# Mutating a nanobody against the CRISPR-associated protein Cse2/CasB

The target is the type I-E protein Cse2/CasB, possibly a single domain of it: MGITKSSLEKNPESCQALLTWWRDLDNNRGDRADLRRCHNTVEVVFNPAYHKLWLSLNKLGFGNRDSVALIAGVLVHVKNNQSGESFAAQMASVKDGSNAQVSGLRFKRLLKIKDKEKLFSSIVRIVKLMNGNVNVCNLANSLYWWNDITRKEWAYSYYEKAPGTKS

The starting binder is a nanobody: QVQLQESGGGLVQAGGSLRLSCAASGSIFSVFSTDWDRQAPGKQRELVATIFWIGIKDYADSVKGRFTISRDNAKNTVYLQMNSLKPEDTAVYYCNAEIEVSILKLTDYWGQGTQVTVSS

The site of interest is mostly helical, covering target residues G104 to K114 and D148 to Y159. It mixes lysines and an arginine with hydrophobic and aromatic side chains. Numbering runs sequentially along each chain, without an antibody scheme. All structures and binding outcomes here come from computer prediction, not measurement.

Each variant is compared with its parent, the best design so far. The starting nanobody has no reliably predicted pose, so its residues have no assignable contacts.

## F52L+I56L+L104I+L106K

This variant changes four hydrophobic residues in the binder's CDR2 and CDR3 loops, giving one a positive charge. Due to these mutations, the predicted interaction is undermined. No clear pose emerges to explain why, and the starting design remains the parent.

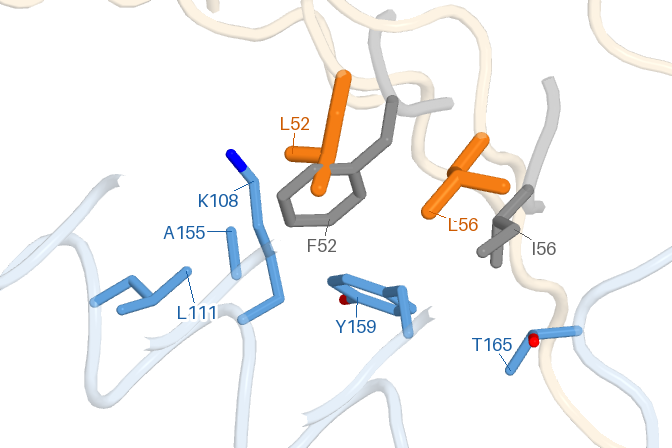
F52L and I56L near target K108, L111 and Y159, with old side chains gray, new ones orange and target residues blue. Each close-up shows one of several predicted models, with close polar atoms joined by dashes; some don't hold up in repeat predictions, and the text doesn't count them.

## I54P+D58T+K105G+L106I

CDR2 gains a rigid proline and loses an acid, while CDR3 gains a flexible glycine and trades leucine for isoleucine. Predicted affinity decreases. The pose stays unresolved, so the cause is unknown.

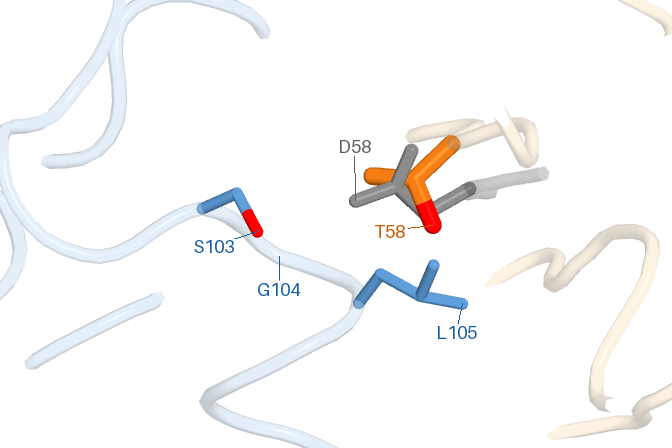
D58T near target S103, G104 and L105.

## F52L+E98K

An aromatic ring leaves CDR2, and a CDR3 charge turns positive. I read the prediction as a loss for binding. There is no dependable pose, though added positive charge may suit a lysine-rich site poorly.

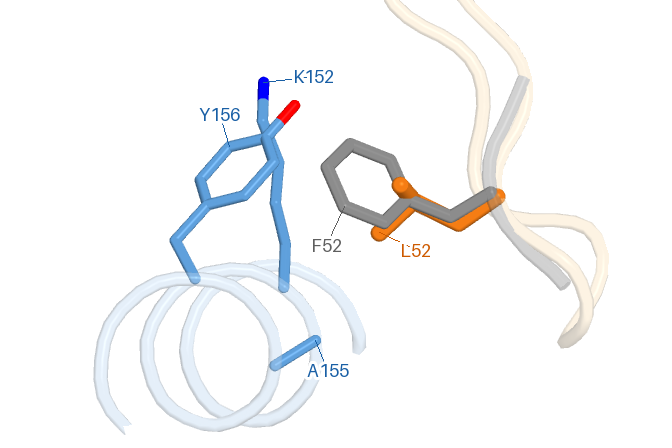
F52L near target K152, A155 and Y156, with the old binder laid onto the new pose.

## F32M+I56Q+L104V+L106N

CDR1 loses a ring, two hydrophobic residues in CDR2 and CDR3 turn polar, and binder L104 shrinks. These mutations weaken the modelled interaction, again without a clear pose to interpret.

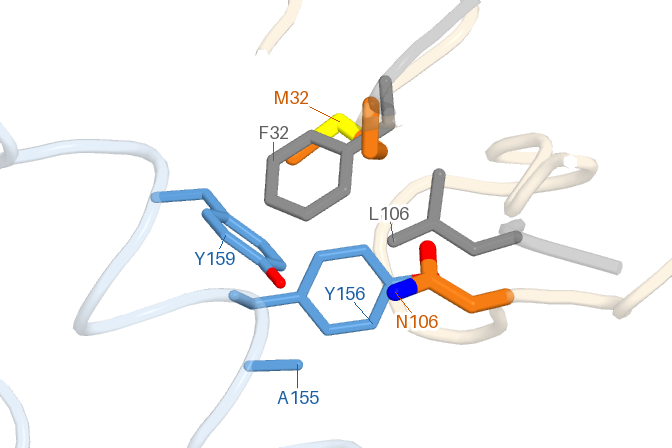
L106N and F32M near target A155, Y156 and Y159, with the old binder laid onto the new pose.

## D35E+L106Y

A CDR1 acid lengthens and a CDR3 leucine becomes aromatic. Computed affinity falls relative to the parent. Docking remains uncertain, and neither mutation can be singled out.

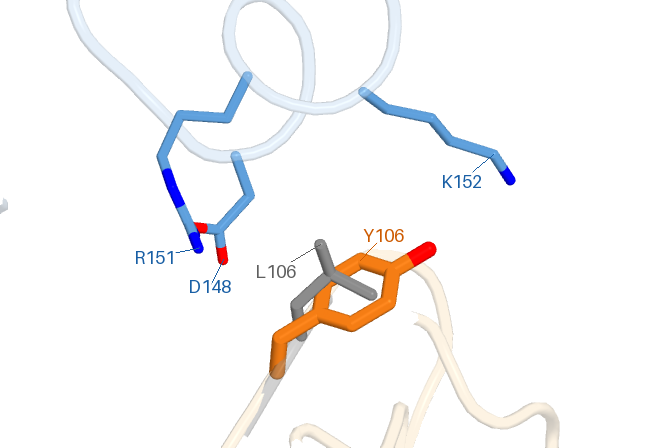
L106Y near target D148, R151 and K152.

## F32S+Y59E+E98D+E100P

CDR1 and CDR2 each lose a ring, while one CDR3 acid shortens and another becomes proline. As I see it, this is a predicted loss, with no trustworthy contacts to account for it.

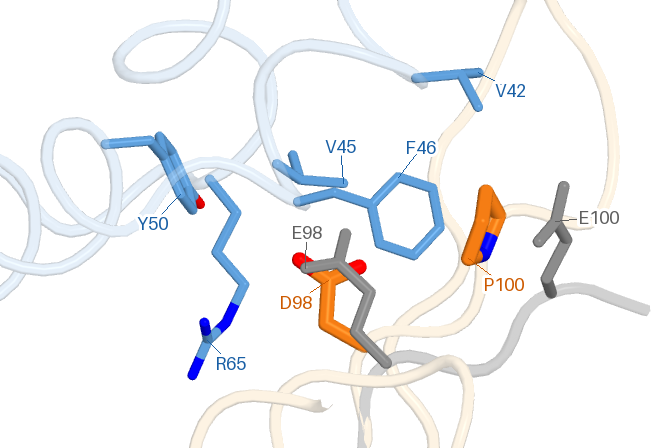
E98D and E100P near target V42, F46 and R65, with the old binder laid onto the new pose.

## F32W

A CDR1 phenylalanine becomes the larger tryptophan. Due to F32W, the predicted interaction suffers. The bigger ring alone does not settle the binder into a pose.

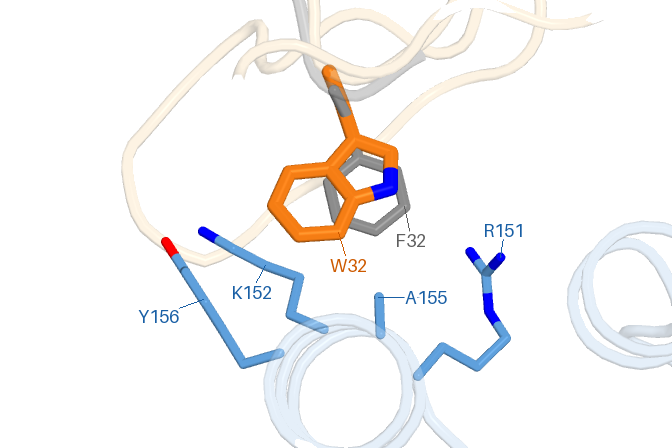
F32W near target R151, K152, A155 and Y156.

## D108Y

A CDR3 acid becomes aromatic. Expected affinity declines, and the pose is still undefined. Losing negative charge may be unhelpful against this basic site. The starting design is still the parent.

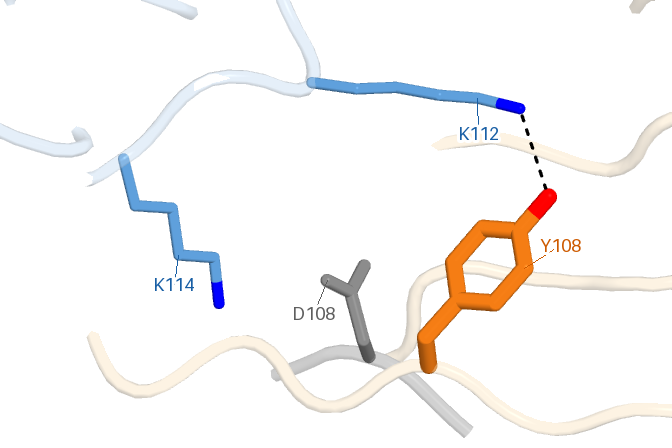
D108Y near target K112 and K114.

## I54F

A branched aliphatic side chain in CDR2 becomes an aromatic ring. I read this as a large predicted gain for binding.

A well-defined pose appears, with binder F54 resting against target A155, Y156 and Y159. A flat ring probably fits this tyrosine-lined helix face better than isoleucine does, anchoring the loop. The mutation stands alone, so it earns the credit, and this variant becomes the parent.

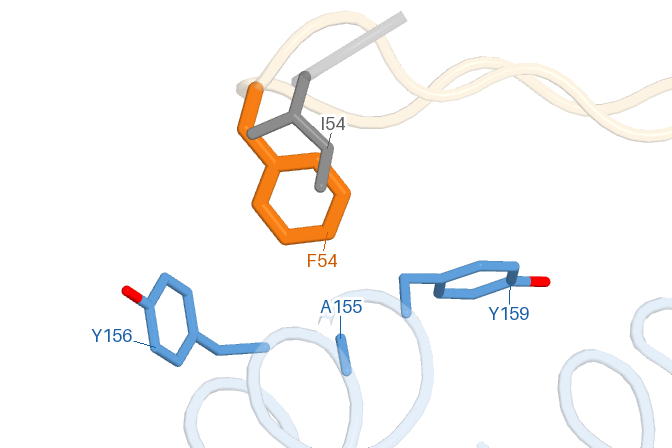
I54F near target A155, Y156 and Y159.

## F32W+L104T

In the parent, binder F32 in CDR1 lies against target K152, and binder L104 in CDR3 against target I149. Due to the two mutations, the predicted interaction is reinforced.

W32 keeps target K152 and also reaches Y156, while T104 still meets target I149. Binder L106 gains contact with target K152. Meanwhile, binder W53 loses target K152 and A155, and binder F54 loses A155.

F32W was unfavorable alone, so its larger ring may help only once F54 holds the pose, or L104T may supply the gain. Both mutations are carried forward.

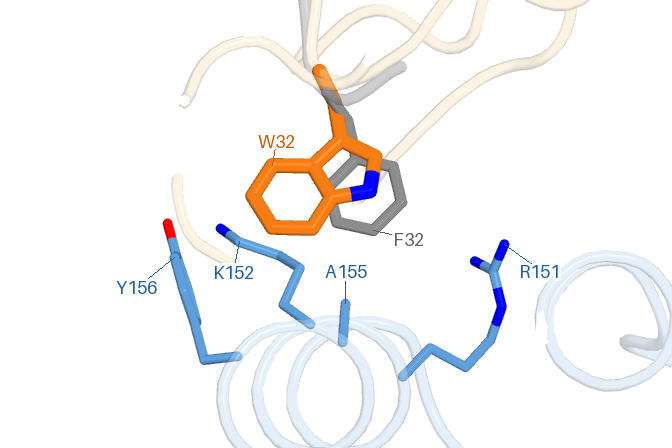
F32W beside target R151, K152, A155 and Y156.

## S33N+F52I+Y59D+D108N

Binder S33 hydrogen-bonds to target K108, and F52 sits against target K108, A155 and Y159. Binder Y59 only grazes target L105, while binder D108 forms a salt bridge with target K114. Predicted affinity drops sharply.

The pose is no longer reliable. Disturbing a hydrogen bond, aromatic packing and a charge pair together may be too much, but their shares cannot be separated. The parent stays.

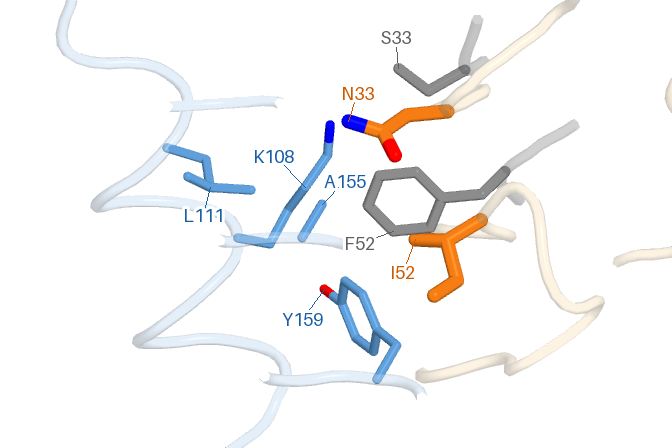
F52I and S33N near target K108, L111, A155 and Y159.

## F52I+F54L+I56Y+L106M

Binder F52 contacts target K108, A155 and Y159, F54 contacts target Y156, and I56 contacts target Y159 and T165. Binder L106 rests on target D148 and K152, with backbone hydrogen bonds to target K114 and D148. To my eye, the variant is a predicted loss.

The pose survives, but I52 and L54 touch only target Y159, and binder W53 loses its hydrogen bond to target Y156. M106 preserves the leucine's contacts. There are additions too: Y56 reaches target G104 and G164, W53 meets target A155, and binder D58 hydrogen-bonds to the backbone of target G104 and L105. These apparently fail to make up for the two missing phenylalanines, and the parent is kept.

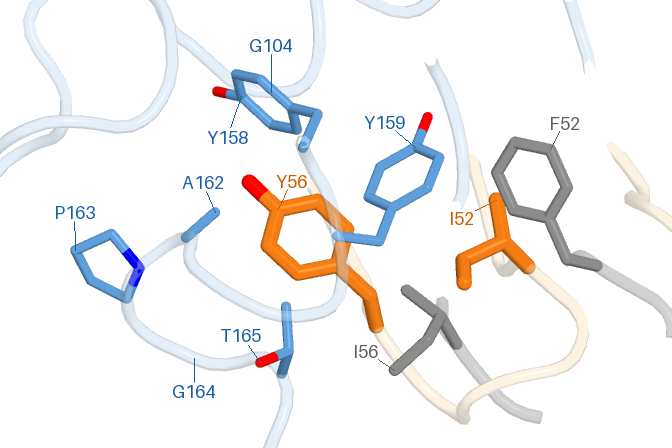
I56Y and F52I near target G104, Y159, G164 and T165.

## S33D+D58N+Y59F+D108P

Binder S33 and D108 pair with target K108 and K114 respectively. Binder D58 lies against target G104, and Y59 brushes target L105. Due to these mutations, the modelled interaction is severely undermined.

The pose becomes uncertain. Proline cannot form the salt bridge and may distort CDR3. Both variants that alter S33, Y59 and D108 together lose the pose, though neither isolates a cause. The parent stands.

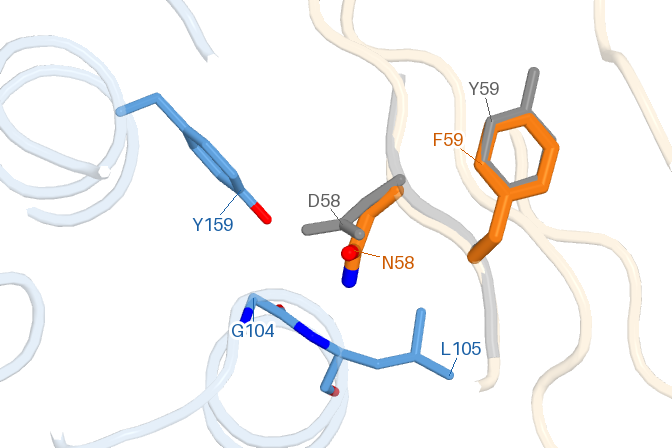
D58N and Y59F near target G104, L105 and Y159, with the variant laid onto the earlier design's pose.

## N96R

Binder N96, at the base of CDR3, makes only marginal contact with target K112. With arginine there, computed affinity decreases greatly.

No dependable pose remains. A long, positive side chain probably repels the nearby lysine or crowds the interface, so even a lightly contacting position can restrict what fits. The mutation is dropped.

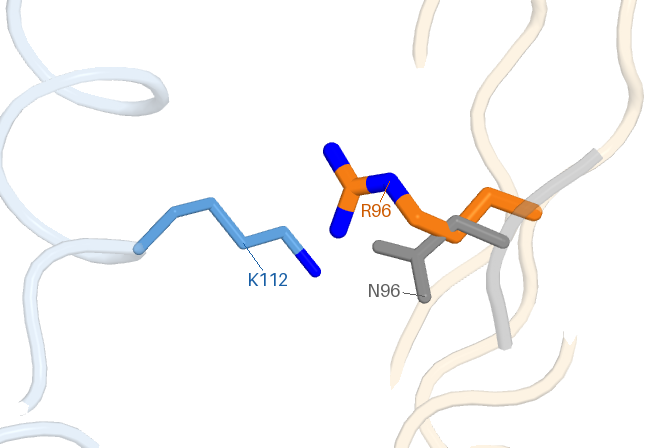
N96R beside target K112.

## I28V+W53S+K57A+K105S

Binder I28 in CDR1 and K57 in CDR2 have no persistent target contacts. Binder W53 packs against and hydrogen-bonds to target Y156, and binder K105 just brushes target D148. I read the prediction as a gain for binding.

V28, S53 and A57 make no lasting contacts, and S105 still only grazes target D148. Binder W32 now packs against target A155, and its packing with Y156 gives way to a hydrogen bond. Shrinking W53 may let W32 settle, and removing two lysines may ease repulsion from the basic site. Neither idea is tested alone, and all four mutations are kept.

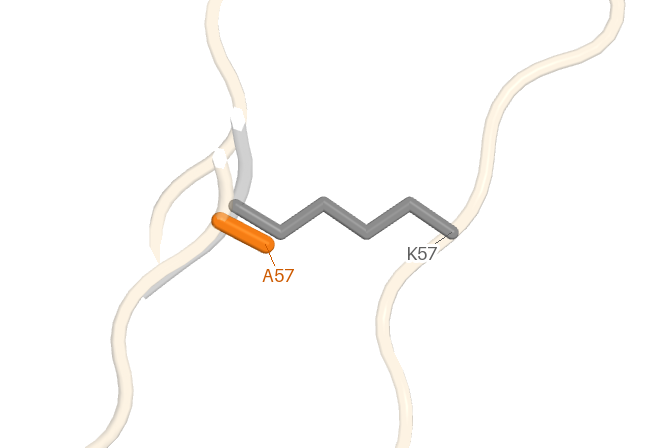
K57A, with no target residue close enough to be drawn.

## The final design

The best design carries I28V+F32W+W53S+I54F+K57A+L104T+K105S. It has a confidently modelled interface and is predicted to bind far better than the start.

Its sequence is: QVQLQESGGGLVQAGGSLRLSCAASGSVFSVWSTDWDRQAPGKQRELVATIFSFGIADYADSVKGRFTISRDNAKNTVYLQMNSLKPEDTAVYYCNAEIEVSITSLTDYWGQGTQVTVSS

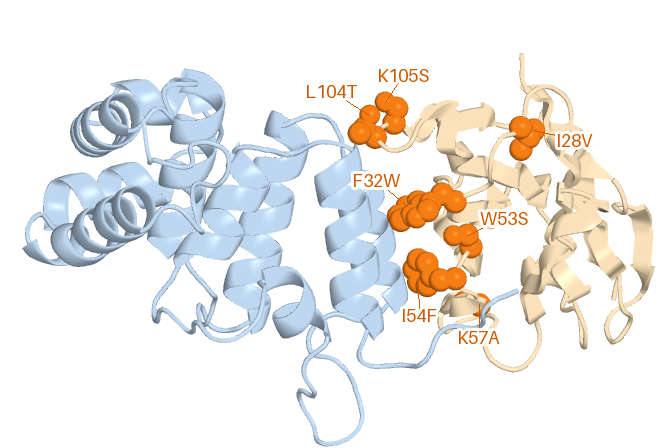
The whole final complex, with the target pale blue, the binder pale orange and side chains that differ from the start as orange spheres.

## What this target wants

The predictions favor aromatic side chains against the helix face bearing target A155, Y156 and Y159. Binder F54, which meets both tyrosines, has the clearest support. Alongside it, F52 covers target K108, L111 and Y159, while W32 covers target L111, K152 and A155 and hydrogen-bonds to Y156.

The modelled interface also answers the target's positive charges with acids. Binder D35 pairs with target K108 and K112, E98 with R151, E100 with K152, and D108 with K114. Small polar binder residues S33 and T50 hydrogen-bond to target K108. Binder L47, I56, T104 and L106 add packing, and the L106 backbone bonds to target D148. These roles rest mainly on the modelled structure, since few are tested singly.

The predictions disfavor arginine at binder position 96. More tentatively, they argue against adding positive charge, removing the paired acids, replacing S33, or making F52 and F54 aliphatic. Binder positions 53, 57 and 105 appear well served by small, neutral residues.